Engineer: The target is the Transposase Synechocystis PCC 6803 domain-containing protein.

Target sequence: MGYSKDFKDKVIEIMTRDKMSVRKAAQHFNLCIQTIQNWKKSTRSKPISGRPMKISRDQILKDVEQYPDDYIRERADRFGVSTHAVFNALHAARISRKKRR

Starting binder: SEAERQRRVDAADIAEARAILDWMERQVREAPGFEELKRERLEAIAEARRRFEELGRRGALIAEIDEELDRFVEASLEMMERYEAALEEAAQQ

Co-folded model of the target and the binder:
């Protein structure tokens, strides 16, 4: 059982922003030091795990700015992708209706 | 289009919604710590799953799926924001 990308990314973000040592991060997040060290290696040199179908952060942000009230399916039709792809793009970009009110 | 908005939900629509829920559930299960929040996130996913399955069973209009997907993305983002806030607090002690 691995760790989600969202969790890994957030931990690395906090460590970089706060200049937190691997040892300190392991203590704060209840992780082993080797796990965090492995994540730092992966973040610097990301392997290509196949052919990802992604909407870029810039693409989804512009779409939401231009069409703030559209449903996921309407965005998916516009991009020519699945609703799952749009859901992933919104989730990865942290786009919320509350922020746009 | 008007024709697409009047379409009835089919098995493929439910399968697509199910895949989104399965993906989100995996993300939650693989996010360590904060067990009470994890339970809350998993229950929200289970509730959404029940609603999608009911929509499929009823043969609801596709617009009802679209509304439920929109509601779920907002709920999932709110719960992720709470998880990230918990991580921020833990980092500061």
């Amino acid at each position: 059982m691995g760790y989600s990308k969202d969790f890994k990314d957030k931990v690395i973000e906090i460590m970089t922003r706060d200049k937190m040592s691997v040892r300190k991060a392991a203590q704060h997040f209840n992780l082993c030091i080797q796990t965090i060290q492995n994540w730092k290696k992966s973040t610097r040199s990301k392997p290509i795990s196949g052919r990802p179908m992604k909407i870029s952060r810039d693409q989804i942000l512009k779409d939401v700015e231009q069409y703030p009230d559209d449903y996921i399916r309407e965005r998916a039709d516009r991009f020519g992708v699945s609703t799952h792809a749009v859901f992933n793009a919104l989730h990865a970009a942290r786009i919320s209706r509350k922020k746009r009110r | 289009s008007e024709a697409e908005r009047q379409r009835r939900v089919d098995a493929a629509d439910i399968a697509e919604a199910r895949a989104i829920l399965d993906w989100m559930e995996r993300q939650v299960r693989e996010a360590p710590g904060f067990e009470e929040l994890k339970r809350e996130r998993l229950e929200a996913i289970a509730e959404a799953r029940r609603r999608f399955e009911e929509l499929g069973r009823r043969g609801a209009l596709i617009a009802e799926i679209d509304e439920e997907l929109d509601r779920f993305v907002e709920a999932s983002l709110e719960m992720m924001e709470r998880y990230e806030a918990a991580l921020e607090e833990a980092a500061q002690q």

Analyst: Every structure and binding outcome here comes from computational prediction rather than measurement.

Engineer: Does M24I/F72L strengthen the binder's hold on the target?

Analyst: No, predicted binding stays roughly where it was. Binder M24, in helix 2, touches target F87 and H91, while the shorter isoleucine reaches only F87. In helix 4, leucine preserves position 72's contact with F87. Elsewhere, binder S76 gains a hydrogen bond to H91 and binder E78 loses a salt bridge to target K98. The starting design remains our reference.

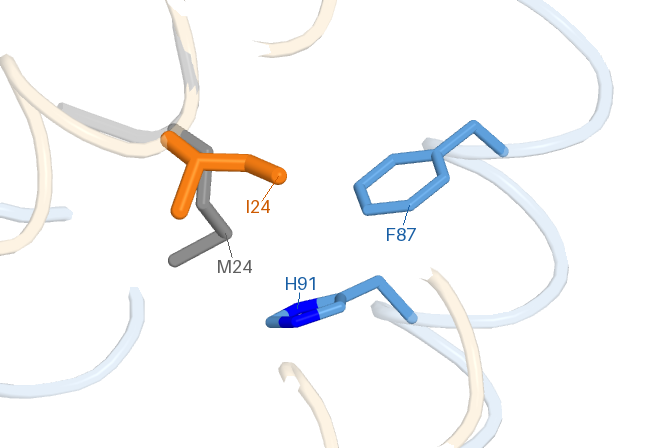
M24I beside target F87 and H91, with the old side chain gray, the new one orange and target residues blue. Dashes in these pictures mark polar contacts in a single prediction; the text follows the consensus of the predictions, so the two can differ.

Engineer: True or false: M80E would boost affinity.

Analyst: False; predicted affinity goes down. Binder M80, in helix 4, rests against target H91 and R94. The mutant cannot be placed reliably, so its contacts are unknown, but a charge may be unwelcome where a nonpolar chain lay.

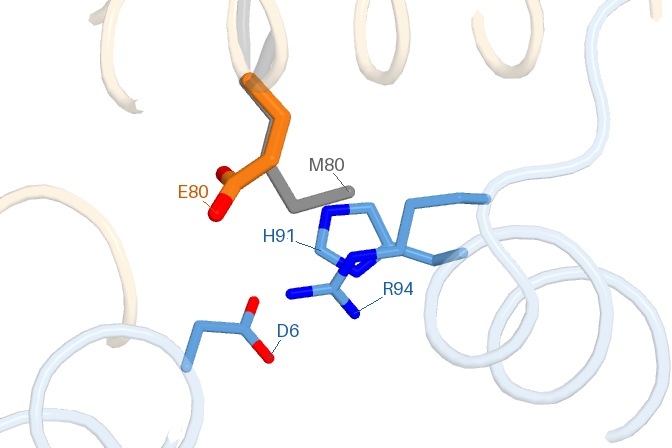
M80E overlaid on the earlier pose, with target D6, H91 and R94.

Engineer: Is the binder worse than the reference after E67W/D70Y?

Analyst: Yes, it is predicted to bind far worse. Both helix 4 acids touch target Y71, with binder E67 hydrogen-bonding to it and binder D70 also forming a salt bridge to target R97. The mutant has no dependable binding position. Large aromatics probably cannot replace those polar links, though either substitution could be responsible.

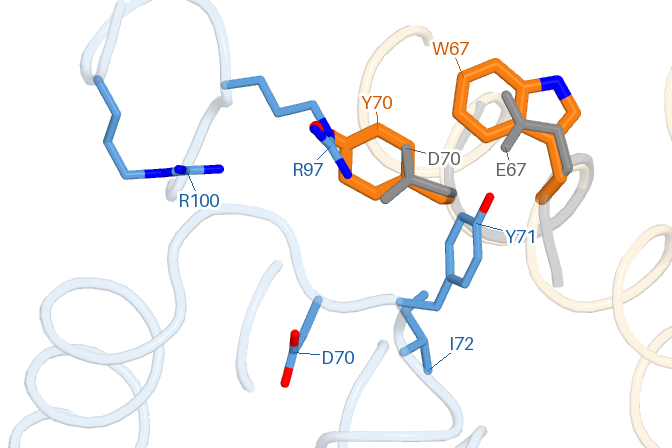
E67W/D70Y overlaid on the earlier pose, with target D70, Y71, I72, R97 and R100.

Engineer: Is E30R/Y83V an improvement over the reference?

Analyst: No, it's a predicted step backward. Binder E30, in helix 2, lies along target G2, Y3 and S4, and binder Y83, in helix 4, meets target F7. The mutant's placement is too uncertain to show whether the reversed charge or the missing ring matters.

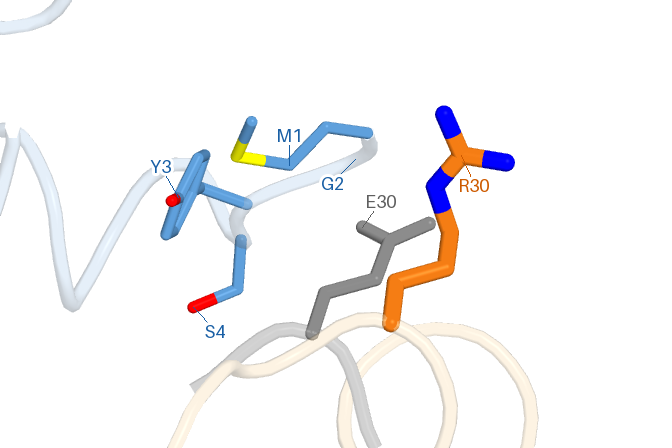
E30R with target M1, G2, Y3 and S4.

Engineer: Would A19L be a step backward?

Analyst: No, the prediction is more like standing still. This helix 2 position only grazes target H84, as alanine or leucine. Binder D70 gains contact with target R97, while binder E16 loses part of its contact with target T83.

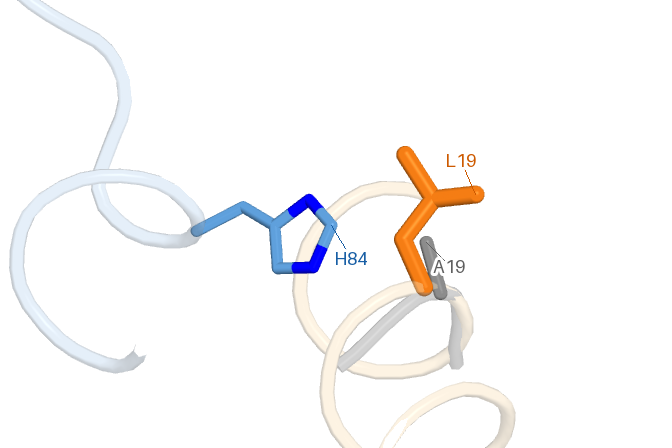
A19L with target H84.

Engineer: Would you call the E74Y mutant a stronger or weaker binder?

Analyst: Stronger, as modelled, and it becomes the reference. Binder E74, in helix 4, hydrogen-bonds to target S96 and the backbone of target R97. Tyrosine gives up those bonds and leans against R97. The binder also repositions, picking up contacts with target Q34 and N38. A broad ring may suit this target loop better than an acid, although the movement complicates that reading.

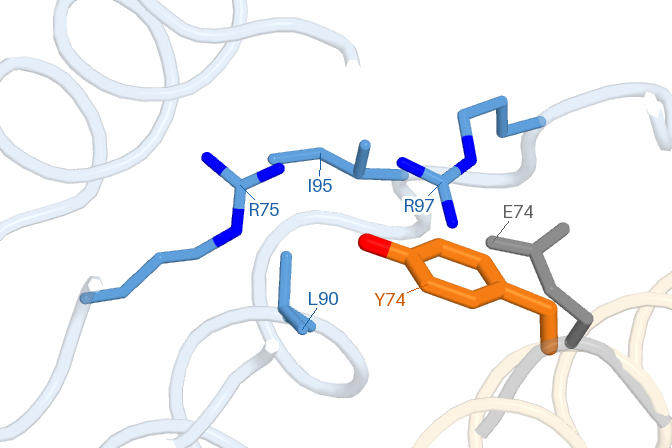
E74Y with target R75, L90, I95 and R97, the old binder overlaid on the new pose.

Engineer: Does adding A19T/I20F strengthen the hold?

Analyst: Yes, it strengthens predicted binding, and both substitutions join the reference. In helix 2, binder T19 makes no consistent contact, while F20 meets target H84 and F87, as isoleucine did. The binder moves again, losing hydrogen bonds to target Q34 and N38. Phenylalanine plausibly fits well against the two target rings, but neither substitution is tested alone.

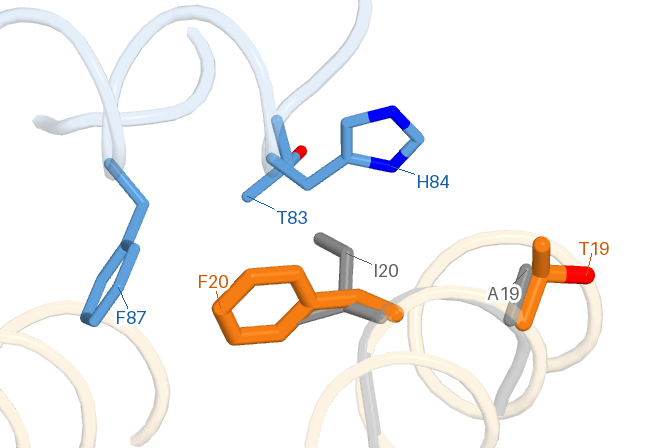
A19T/I20F with target T83, H84 and F87, the old binder overlaid on the new pose.

Engineer: True or false: D70P would raise affinity.

Analyst: False; computed affinity falls sharply. In this reference, binder D70 touches target Y71, hydrogen-bonds to the backbone of target I72 and pairs with target K98. No reliable complex emerges with proline, which lacks the acid group and probably distorts helix 4.

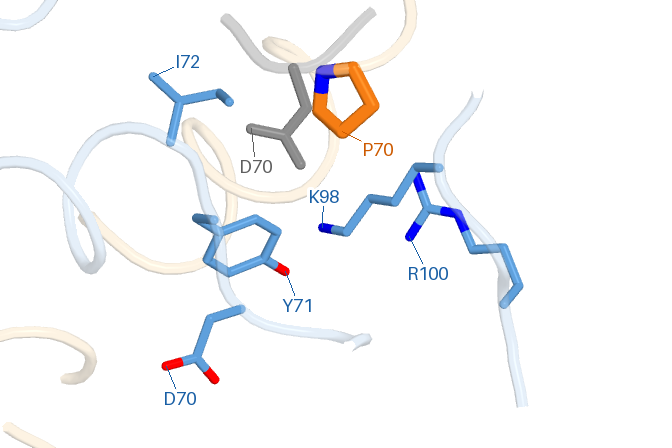
Binder D70P overlaid on the earlier pose, with target D70, Y71, I72, K98 and R100.

Engineer: Does D66E/S76H leave a worse binder than the reference?

Analyst: Yes, far worse in the prediction. Yet on helix 4, binder E66 keeps aspartate's contact with target Y71 and salt bridge to target R73, and binder H76 touches target F87 as serine did. Binder L87 and E88 lose contact with target K10, but the contacts don't explain so large a drop.

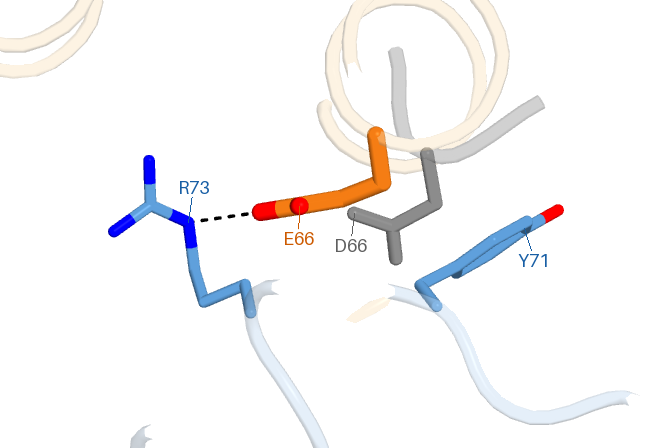
D66E with target Y71 and R73.

Engineer: Does F20W/Y74L improve on the reference?

Analyst: No, it's a large predicted step backward. Binder F20 lies against target H84 and F87, and binder Y74 now nestles among target I72, L90, S96, R97 and K98. The mutant's contacts are uncertain. Tryptophan might crowd its site, or leucine might cover too little of tyrosine's.

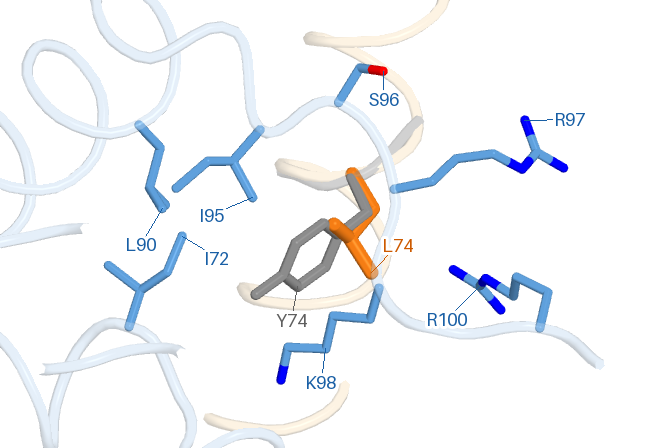
Y74L with target I72, L90, I95, S96, R97, K98 and R100.

Engineer: Would S76D set the binder back?

Analyst: Yes, modelled binding worsens greatly. Binder S76 sits against target F87, whereas aspartate only skims target F87 and H91. The binder shifts, forming polar links to target R23, Q34 and Q37. A charge is probably costly to bury against the F87 ring.

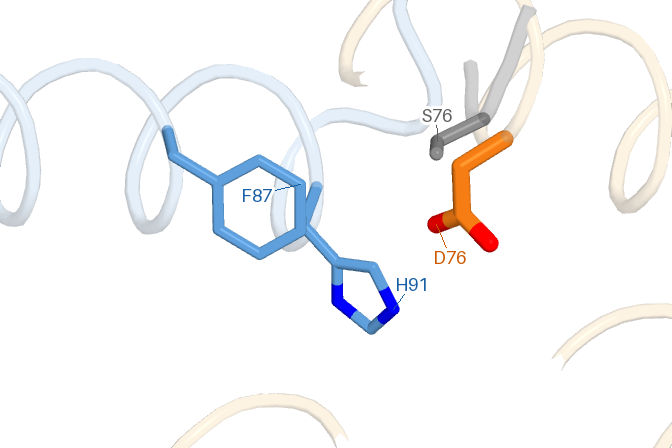
S76D with target F87 and H91, the old binder overlaid on the new pose.

Engineer: With E67G/Q93I, is the binder stronger or weaker?

Analyst: Much weaker, by prediction. Glycine loses binder E67's hydrogen bond to target Y71 and hardly reaches that ring. At the binder's tail, Q93 merely brushes target H28, and isoleucine finds no lasting partner. The lost bond and glycine's poor support for helices are plausible causes, though the substitutions aren't separated.

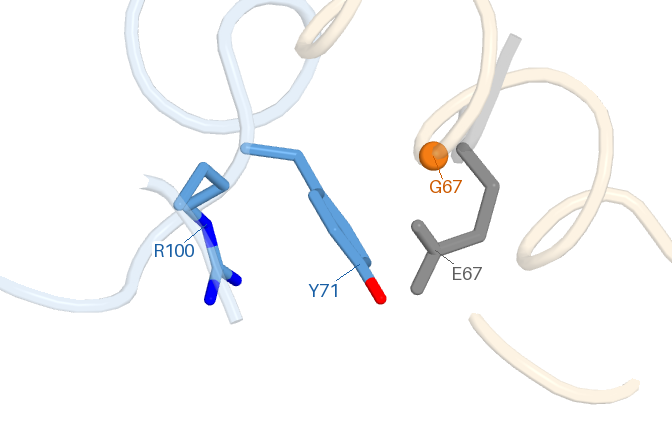
E67G with target Y71 and R100.

Engineer: Does V73I/M79F tighten the binder's grip?

Analyst: No, expected binding is about unchanged, so neither is kept. On helix 4, position 73 touches target I72 and F87 either way. Binder F79 reaches target F7, where methionine had no regular partner, but binder P32 loses F7 and binder M24 loses F87. Gains and losses may cancel.

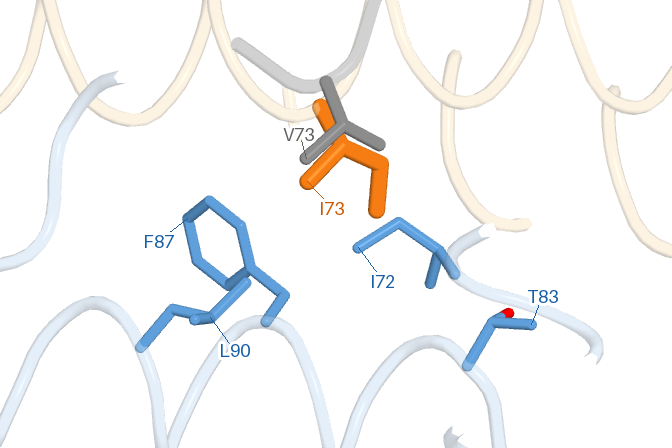
V73I with target I72, T83, F87 and L90.

Engineer: True or false: W23P/Y74D would boost affinity.

Analyst: False; predicted affinity drops steeply. Binder W23 covers target H84, F87 and N88, while proline scarcely meets H84 and may bend helix 2. Binder D74 hydrogen-bonds to target S96 and the backbone of target R97 and K98, but lacks tyrosine's reach to target I72 and L90. The new bonds apparently cannot offset the combined losses.

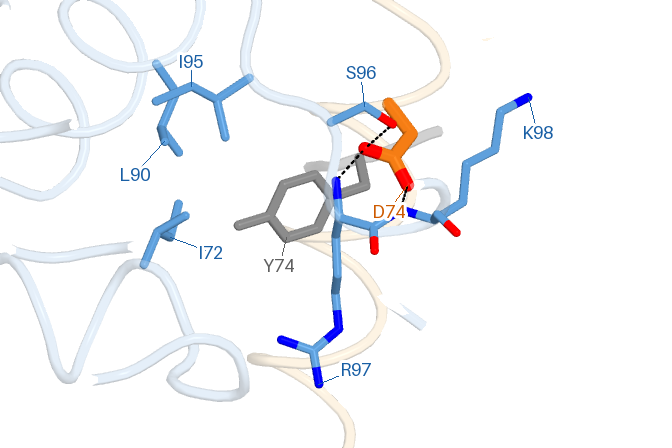
Y74D with target I72, L90, I95, S96, R97 and K98.

Engineer: Is the L77V mutant worse than the reference?

Analyst: Yes, it is expected to bind far worse. Binder L77, in helix 4, fits among target F87, L90, H91 and S96, and valine keeps only F87 and H91. Being nonpolar seems insufficient here: valine is shorter and also less suited to a helix.

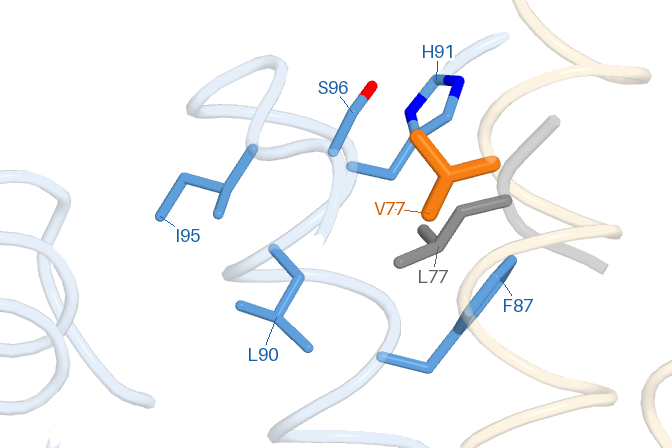
L77V with target F87, L90, H91, I95 and S96.

Engineer: Is M80R an improvement over the reference?

Analyst: No, it's a major predicted setback. Binder M80 now touches target D6, F87 and H91. Arginine retains only H91, adding a hydrogen bond to it, and the binder moves. Together with M80E, this suggests the site prefers a nonpolar chain to either charge.

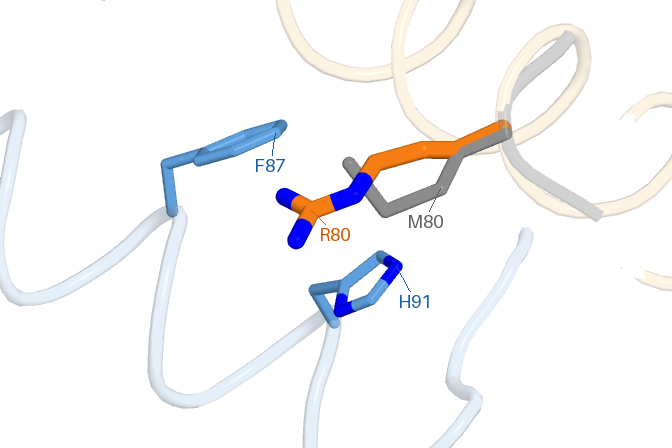
M80R with target F87 and H91, the old binder overlaid on the new pose.

Engineer: Would D70N be a step backward?

Analyst: Yes, computed binding worsens. Asparagine keeps the contact with target Y71 and the hydrogen bond to target I72, but loses the salt bridge to target K98. Binder Y74 also parts from target I72 and L90. Since the shape hardly changes, the negative charge probably matters.

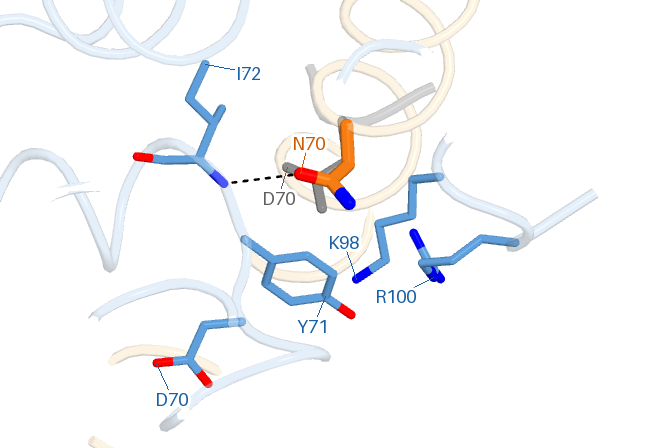
Binder D70N with target D70, Y71, I72, K98 and R100.

Engineer: Would I65F give a stronger or weaker binder?

Analyst: Stronger, in the prediction, so it becomes the reference. Binder I65, in helix 4, has no persistent target contact, whereas phenylalanine lies against target R73. Aromatic rings interact favorably with arginine's flat, charged end, which may explain the gain. Binder E16 also gains hydrogen bonds to target T83, while binder E30 and P32 lose contacts near the target's N-terminus.

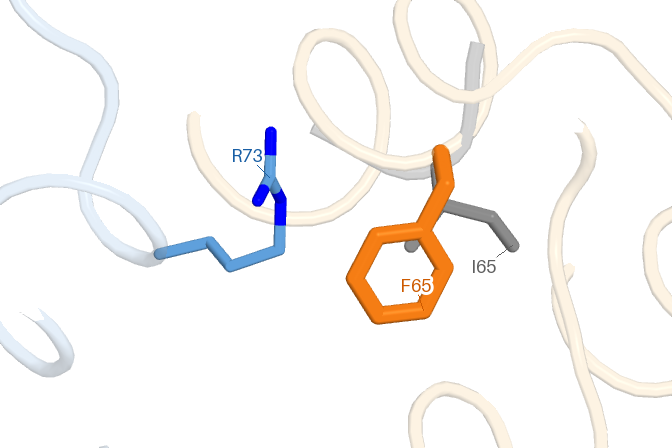
I65F with target R73, the old binder overlaid on the new pose.

Engineer: Which design comes out best overall?

Analyst: The one carrying A19T/I20F/I65F/E74Y. It is predicted to bind far better than the start, with a confidently modelled interface.

Its sequence is: SEAERQRRVDAADIAEARTFLDWMERQVREAPGFEELKRERLEAIAEARRRFEELGRRGALIAEFDEELDRFVYASLEMMERYEAALEEAAQQ

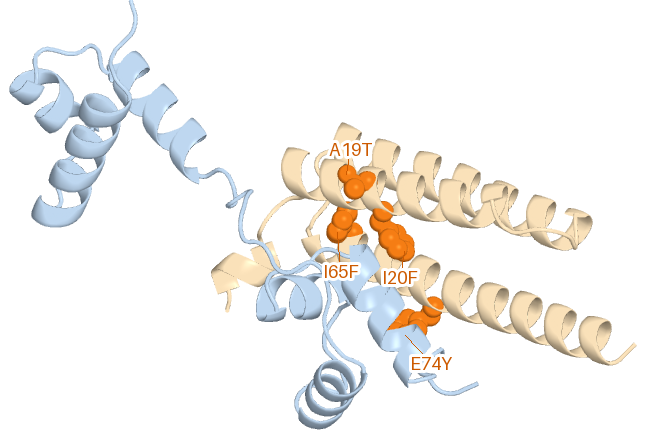
The whole final complex, with the target pale blue, the binder pale orange and side chains that differ from the start as orange spheres.

Engineer: What does this target want from a binder?

Analyst: The predictions favor nonpolar coverage of the target helix bearing H84, F87, L90 and H91. Binder F20 and W23 supply rings from helix 2, though both are only varied alongside other substitutions. From helix 4, single substitutions support leucine's reach at 77, nonpolar methionine at 80 and an uncharged residue such as serine at 76.

Around that patch, they favor tyrosine at binder 74, spanning target I72, L90 and the S96 to K98 loop, and phenylalanine at binder 65 against target R73. Binder 70 does best as aspartate, paired with target K98. Binder D66 and E67 add polar links to target R73 and Y71, with less certain individual value.

The predictions argue against charging binder 80, putting an acid at 76, shortening 77 or neutralizing 70. Mutants that put proline or glycine into the contacting helices, or give up the ring at 74, also fare poorly, although most of those carry a second substitution.